# An antibody Fv against a bacterial putative addiction module antidote protein

The starting design is an antibody Fv that sits across the helices of a bacterial putative addiction module antidote protein. Its heavy chain (HC) covers the helical surface, while its light chain (LC) meets a connecting loop and the C-terminal tail. All structures here are predicted, and every judgment about binding is computed from them rather than measured.

Target: MAKKTKKPYREHDADFVTRLKDPEFAYEYLKATLDEKDMPEVFMDALSHVAKAKGVREIATETKLNRENLYKLLSKDGNPTLSSLYSILDALGLKLSLEPKKKAI

Starting design: VH: QVQLVQSGAEVKKPGSSVKVSCKASGQNASVYWISWVRQAPGQGLEYLGIILLANGMANYNEKFKGRVTITADKSTSTAYMELSSLRSEDTAVYYCARGTTIDSRGYGKSDVWGQGTMVTVSS VL: DVVMTQSPLSLPVTLGQPASISCRSSQSLSESEASNSIYWFQQRPGQSPRRLIYKLSNRDSGVPDRFSGSGSGTDFTLKISRVEAEDVGVYYCMQRLRGQRTFGQGTKLEIK

Computed backbone of the complex, before any changes:
Amino acid sequence: MAKKTKKPYREHDADFVTRLKDPEFAYEYLKATLDEKDMPEVFMDALSHVAKAKGVREIATETKLNRENLYKLLSKDGNPTLSSLYSILDALGLKLSLEPKKKAI
Amino acid sequence: QVQLVQSGAEVKKPGSSVKVSCKASGQNASVYWISWVRQAPGQGLEYLGIILLANGMANYNEKFKGRVTITADKSTSTAYMELSSLRSEDTAVYYCARGTTIDSRGYGKSDVWGQGTMVTVSS
Amino acid sequence: DVVMTQSPLSLPVTLGQPASISCRSSQSLSESEASNSIYWFQQRPGQSPRRLIYKLSNRDSGVPDRFSGSGSGTDFTLKISRVEAEDVGVYYCMQRLRGQRTFGQGTKLEIK
């Protein structure tokens, strides 16, 4: 871009938000944040982005969680219980599972 | 295909600052972790920090905290590394690299490195 | 502060012979920590570094099977079963732990 003209801010945010509504893209985004396991706040921030894109009201209805509490849990500094995390992920079309570590080549 | 393209070489005076860019291309570039590593002439590799392009959250090597600032512009999929209060020992090639991405089978994809940016600090 | 110490720093090897590069951490790692923390890189002359081994013993895509990584505690090893001309370069270990990344000083491999 020759001059630093501002891109339409709404247009760019809308495209990213639309992508976050796609469960496959949301999965890849959340999975990427887990690659840096020593930075759990990055996962929580990403979870907040995904949840906001779907709609916090809709998630509250599906999880039967209080909406104000849900906003608190979905902060980058949030520390949801395992039960709450499981419910939120389920409402986002995701499930929590385990994979074994890979052996030596 | 994933590529990292860095800004060009710079010559700086002591006490100034430098800002190196690293533009990521490819599908879903915004979900990349971009790390920064430098290499002084004839010396080894030294980690500076890492950032997730999508949300701009960064972590730093404690040695450089206070002098290095890593930022991101997710709209252009570009990471920036700024090093302030430059000294002659900051003369180095500065690399950006994509962090590990692991597929659903647990295998890592090949890493990707930028071409390097030579920063020369001349007293 | 973690320090990663490589030996040897210079490694002349005859073509077709094995090579072994050691890396010692100043901090003892549990078996779980080691399997998540140790990486090996190759830098050919005039090129950007390339990761060879991630998380102790896993080869990156496209890395020949003559390369292998192993180790525990403080001692980690990169082995090349049969050195080829294209293996010339500098090899670095790296420990990634608690958000920090520390490289060894490098081992220059040469063909003699």

Numbering runs sequentially along each chain. HC V31 and HC A54 lie against an aromatic face formed by target F16, F25 and Y29, and HC N28 hydrogen-bonds to target R19 and E28. HC W33 rests on target E36, M39 and V42 and bonds to the backbone of target A32. LC R96 and LC R101 form salt bridges with target E36.

Each mutant is built on the baseline, the best design so far, and compared with it.

## The edges of CDR-H2 and the light chain

The first mutant, M to L at HC position 57 with D to A at HC position 103, is predicted to be harmful. The methionine lies along target E41, V42 and D45, whereas leucine no longer reaches E41, and the alanine gives up a faint contact with target K31. Leucine's shorter reach may matter, but the whole pose shifts, so neither substitution can be blamed alone. The starting design remains the baseline.

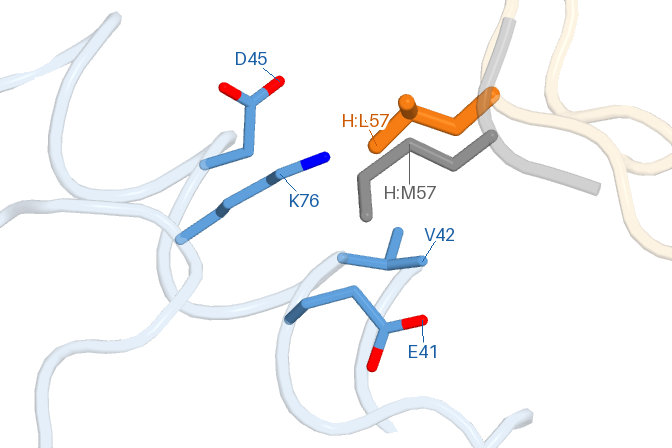
M to L at HC position 57, with the old side chain gray, the new one orange, and target E41, V42, D45 and K76 blue. These views use one predicted model apiece and draw its polar contacts as dashes; some don't hold up in repeat predictions, and the text doesn't count them.

N to G at LC position 58 with R to P at LC position 98 is predicted to be harmless, though no gain, and is not kept. The asparagine only grazes target K102 and K103, so there is little to lose. Proline, which has no amide hydrogen, drops the backbone hydrogen bond to target D38. That bond may be dispensable, or offset by HC Y107 settling against target K102.

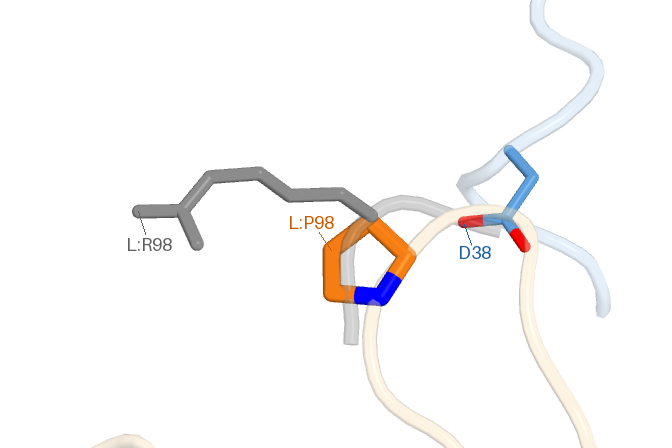
R to P at LC position 98, beside target D38.

## CDR-H3 and the charged loop

G to R at HC position 106 with N to E at LC position 36 is computed to be favorable. Both original residues make only glancing contact. The arginine now forms a salt bridge with target E99, while the glutamate pairs with target K37 and lies against target K101. Nearby, HC Y107 meets target K31, and HC R105 rests against target K102 despite their like charges. The new charge pairs plausibly explain the gain, and both substitutions enter the baseline.

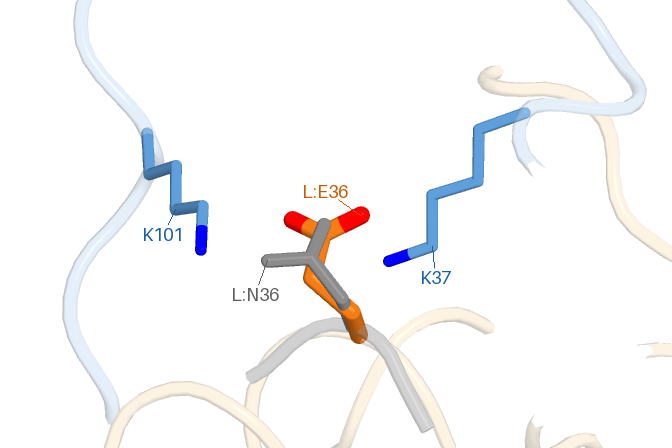
N to E at LC position 36, with target K37 and K101.

Combining Y to E at HC position 107 with R to K at LC position 98 is computed to be unfavorable, and the baseline stands. Glutamate might be expected to pair with target K31, but it loses the tyrosine's contact there and finds no lasting partner. LC K98 makes a backbone hydrogen bond to target D38, which the arginine only brushes in this baseline. The pose also shifts and HC R105 leaves target K102, so the cost may lie in how CDR-H3 sits.

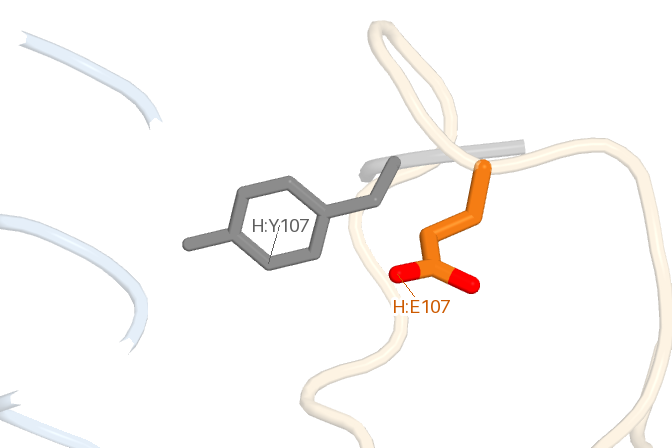
Y to E at HC position 107, with the old binder laid onto the new pose and no target residue near enough to draw.

The mutant with R to Y at HC position 106 and R to S at LC position 96 is predicted to be harmful and is set aside. HC position 106 loses its salt bridge to target E99. LC position 96 loses both its salt bridge to target E36 and its hydrogen bond to the backbone of target D35. Neither replacement engages the target, which suggests that at least one of these arginines is doing useful work.

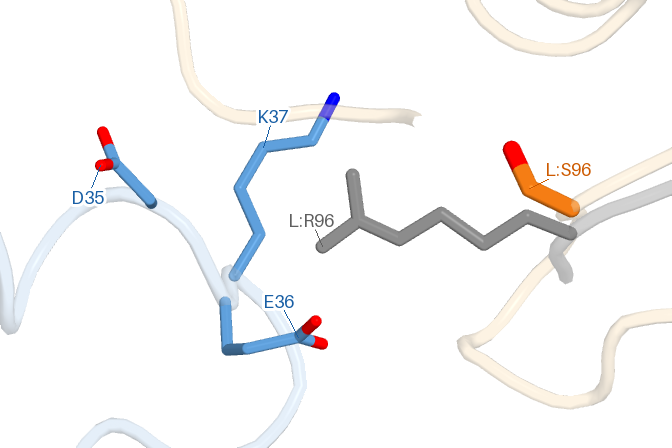
R to S at LC position 96, with target D35, E36 and K37.

## The heavy chain on the aromatic face

V to I at HC position 31, together with S to Y at LC position 35, is predicted to be helpful. Isoleucine keeps valine's contacts with target F25 and Y29 and extends to F16 and E28. The tyrosine lies against target K102, which serine scarcely reaches, while HC R105 eases off that lysine. Both larger side chains probably bury more surface, and both are carried forward.

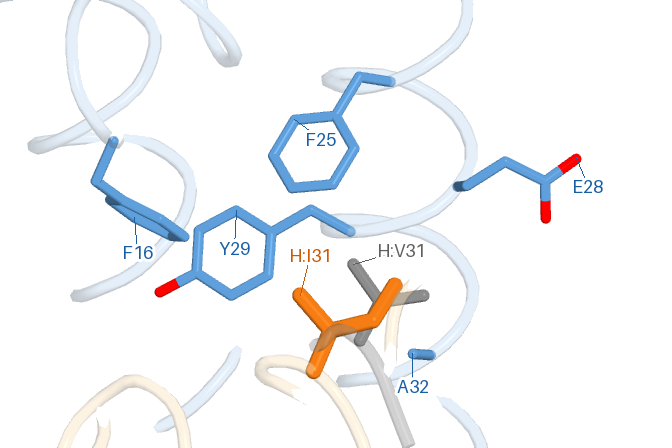
V to I at HC position 31, among target F16, F25, E28, Y29 and A32.

I to L at HC position 31 with L to F at HC position 52 is computed to be favorable. HC L31 holds target F25, E28 and Y29 but lets go of F16. At HC position 52, leucine only skims the surface, whereas phenylalanine sits against target Y29, A32, T33 and V42. HC N55 also gains a hydrogen bond to target Y29, and HC K74 a salt bridge to target D13. The ring seems to fill an underused space, though its contribution is not isolated. This mutant becomes the baseline.

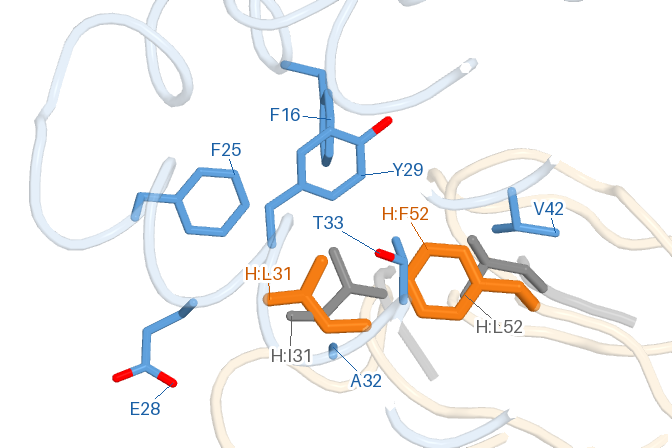
I to L at HC position 31 and L to F at HC position 52, with target F16, F25, E28, Y29, A32, T33 and V42.

Pairing S to T at HC position 30 with L to V at HC position 31 is predicted to be harmful. Threonine loses serine's light touch on target F16 and R19, and valine keeps none of leucine's contacts. The pose shifts, and HC N28 and HC A54 come away from target F25 and F16, respectively. Valine does reach this face in the starting design, but it appears too short to hold the present arrangement. Neither substitution is kept.

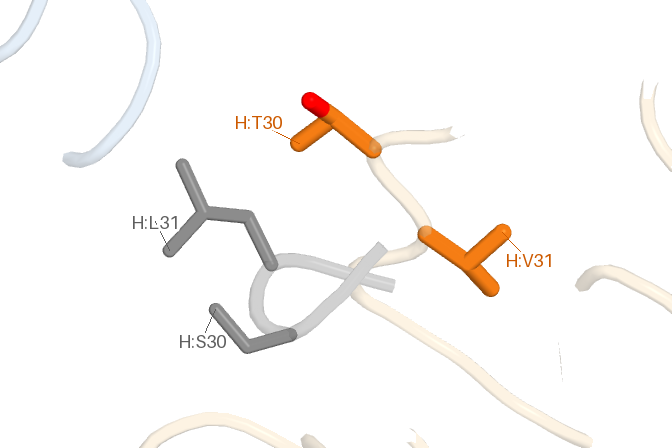
L to V at HC position 31 and S to T at HC position 30, with the old binder laid onto the new pose and no target residue close enough to show.

N to I at HC position 28 with L to M at HC position 31 is computed to be unfavorable, leaving the baseline unchanged. Methionine covers the same target residues as leucine. Isoleucine stays on target F25, but its side chain cannot make asparagine's hydrogen bond to target R19, and HC N55 separates from target Y29. These losses may outweigh new hydrogen bonds from HC T101 to target D35, so methionine itself need not be at fault.

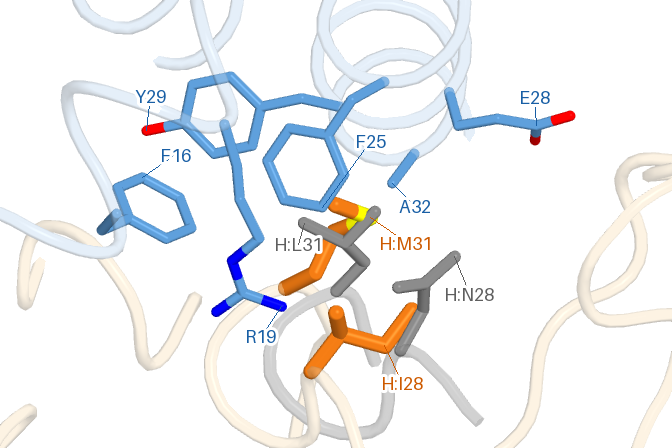
L to M at HC position 31 and N to I at HC position 28, with target F16, R19, F25, E28, Y29 and A32.

With L to P at HC position 31 and R to K at HC position 106, the effect is predicted to be harmful. Proline touches target Y29 and A32 but abandons F25 and E28, and HC N28 and HC N55 also lose their aromatic partners. HC R106 has no lasting contact in this baseline, and the lysine adds a backbone hydrogen bond to target E28. The loosened aromatic face is therefore the likelier cause, and the mutant is dropped.

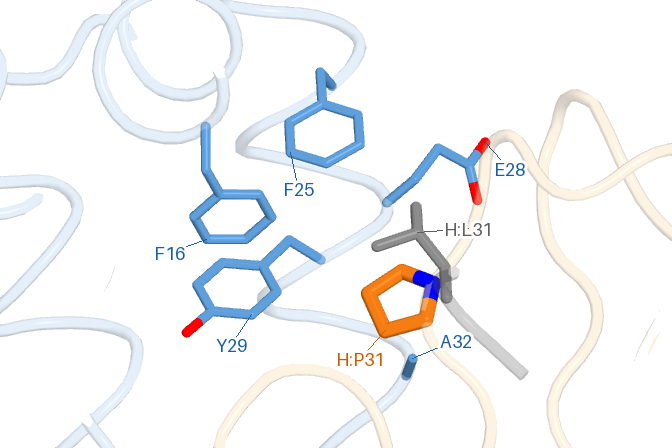
L to P at HC position 31, with target F16, F25, E28, Y29 and A32.

L to D at HC position 31 plus R to E at HC position 105 is computed to be strongly unfavorable and is not adopted. Aspartate trades leucine's contacts for a slight touch on target A32, and neighboring contacts with target F16, F25 and Y29 go too. The glutamate removes a like-charge approach to target K102 but forms no salt bridge. A carboxylate probably suits HC position 31 poorly, since it would have to shed water among aromatic rings and beside target E28.

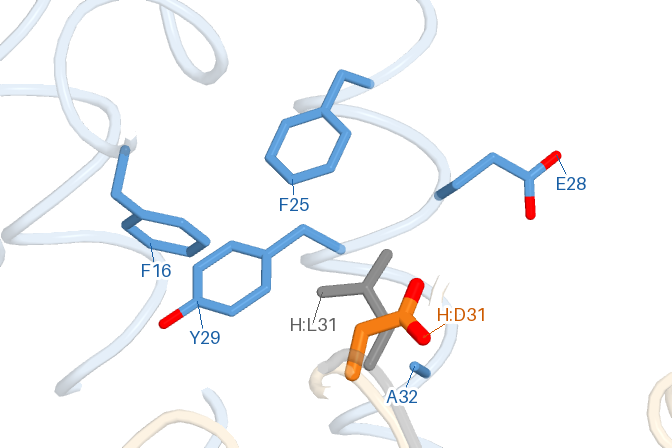
L to D at HC position 31, with target F16, F25, E28, Y29 and A32.

## The rim and the center of CDR-H2

Y to G at HC position 107 with E to P at LC position 31 is computed to be neutral, so the baseline stays. The tyrosine by now only brushes target D35, and the glutamate forms a salt bridge with target K103. Neither replacement holds a contact. An ion pair to a presumably mobile, solvated tail may be worth little.

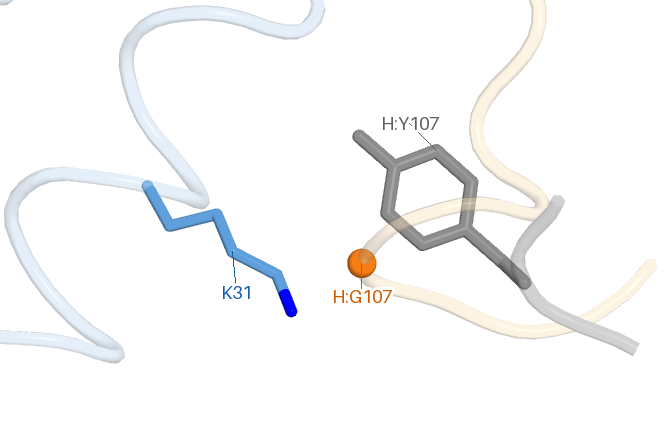
Y to G at HC position 107, with target K31 and the old binder laid onto the new pose.

G to S at HC position 56 and R to M at HC position 106 are together predicted to be harmless, without displacing the baseline. HC position 56 stays clear of the target either way. Methionine lies against target E24, F25 and E28 where arginine has no settled partner, but HC N28 leaves target F25 and HC A54 leaves target Y29. The gains and losses may cancel.

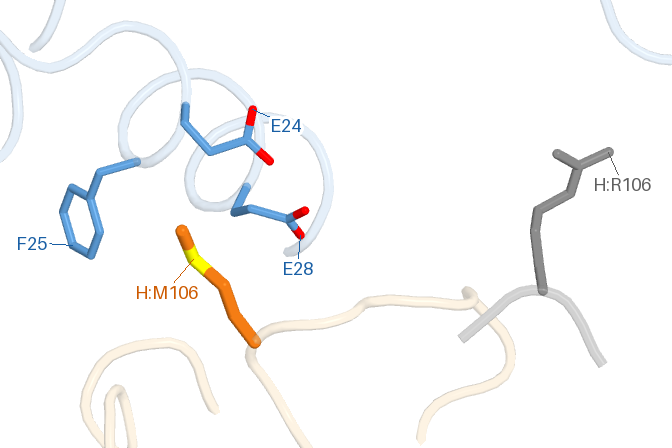
R to M at HC position 106, with target E24, F25 and E28 and the old binder laid onto the new pose.

F to I at HC position 52 with N to E at HC position 55 is predicted to be very harmful and is discarded. In the baseline, both residues contact target Y29, and the asparagine also hydrogen-bonds to target D45. The mutant cannot be placed reliably on the target, so no new contacts are available to explain the result. Losing the ring and bringing a negative charge near target D45 are both plausible causes.

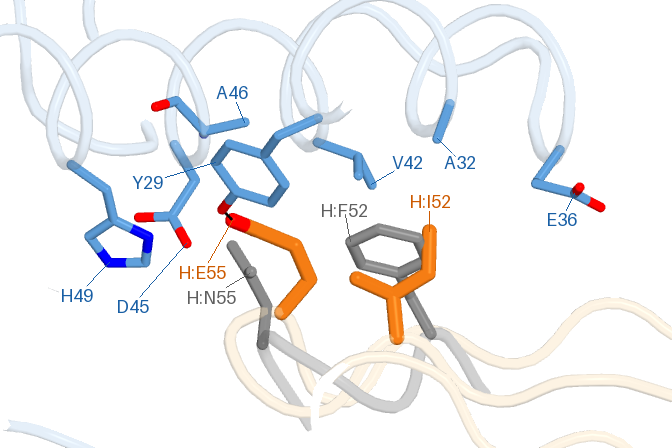
N to E at HC position 55 and F to I at HC position 52, with target Y29, A32, E36, V42, D45, A46 and H49.

For I to L at HC position 102 with Y to I at LC position 35, the computed effect is neutral, and neither is retained. Leucine sits more closely against target D35 than isoleucine does. LC I35 exchanges the tyrosine's contact with target K102 for glancing ones along K102, K103 and A104. Either the changes balance or the tyrosine contributes little.

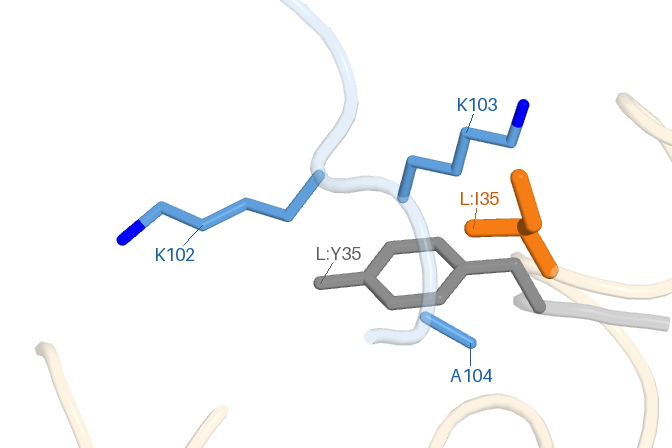
Y to I at LC position 35, with target K102, K103 and A104.

N to L at HC position 55 with A to V at LC position 34 is predicted to be harmless but no improvement, and is not carried forward. Leucine replaces hydrogen bonds to target Y29 and D45 with nonpolar contact against D45 and A46, while LC position 34 stays off the target. HC A54 leaves the aromatic face, and HC K74 swaps its salt bridge for hydrogen bonds to target H12 and the E11 backbone. HC position 55 apparently need not be polar.

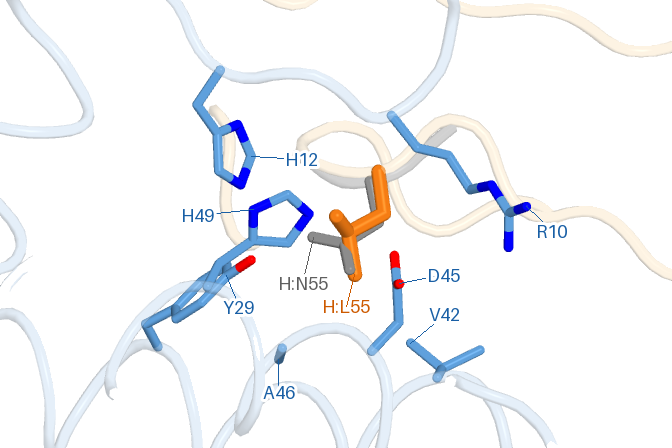
N to L at HC position 55, with target R10, H12, Y29, V42, D45, A46 and H49.

## The whole interface

The best design in the series carries V to L at HC position 31, L to F at HC position 52, G to R at HC position 106, S to Y at LC position 35 and N to E at LC position 36. Together these are computed to be strongly favorable relative to the start, and the interface is predicted with confidence.

Final design: VH: QVQLVQSGAEVKKPGSSVKVSCKASGQNASLYWISWVRQAPGQGLEYLGIIFLANGMANYNEKFKGRVTITADKSTSTAYMELSSLRSEDTAVYYCARGTTIDSRRYGKSDVWGQGTMVTVSS VL: DVVMTQSPLSLPVTLGQPASISCRSSQSLSESEAYESIYWFQQRPGQSPRRLIYKLSNRDSGVPDRFSGSGSGTDFTLKISRVEAEDVGVYYCMQRLRGQRTFGQGTKLEIK

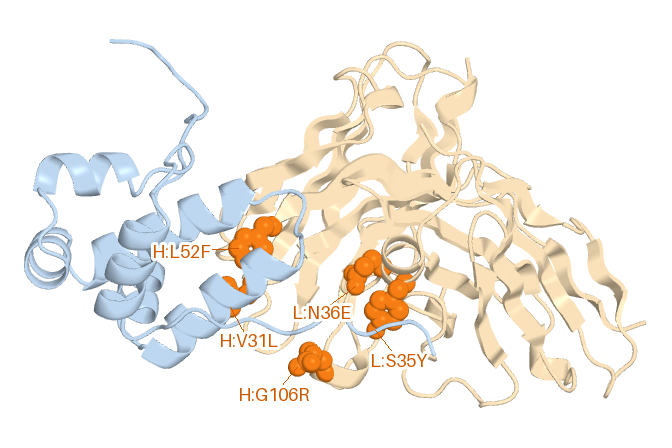
The whole final complex, with the target pale blue, the binder pale orange and the side chains that differ from the start as orange spheres.

The predictions favor close hydrophobic cover of the target's helices: leucine at HC position 31 against target F25, E28 and Y29, and phenylalanine at HC position 52 against target Y29, A32, T33 and V42. HC W33 sits beside them, though it is never varied. Around this core they favor matched polar partners, with HC N28 at target R19, LC R96 and the unvaried LC R101 at target E36, and LC E36 at target K37. Because the substitutions come in pairs, these individual preferences are inferences.

The rim appears more forgiving. LC positions 31 and 35 and HC positions 106 and 107 each accept a quite different residue at no predicted cost, and the salt bridge from HC R106 does not persist. The predictions argue against a short or charged residue or proline at HC position 31, against stripping the polar partners from target R19 and E36, and especially against losing the ring at HC position 52 while placing an acid at HC position 55, next to target D45.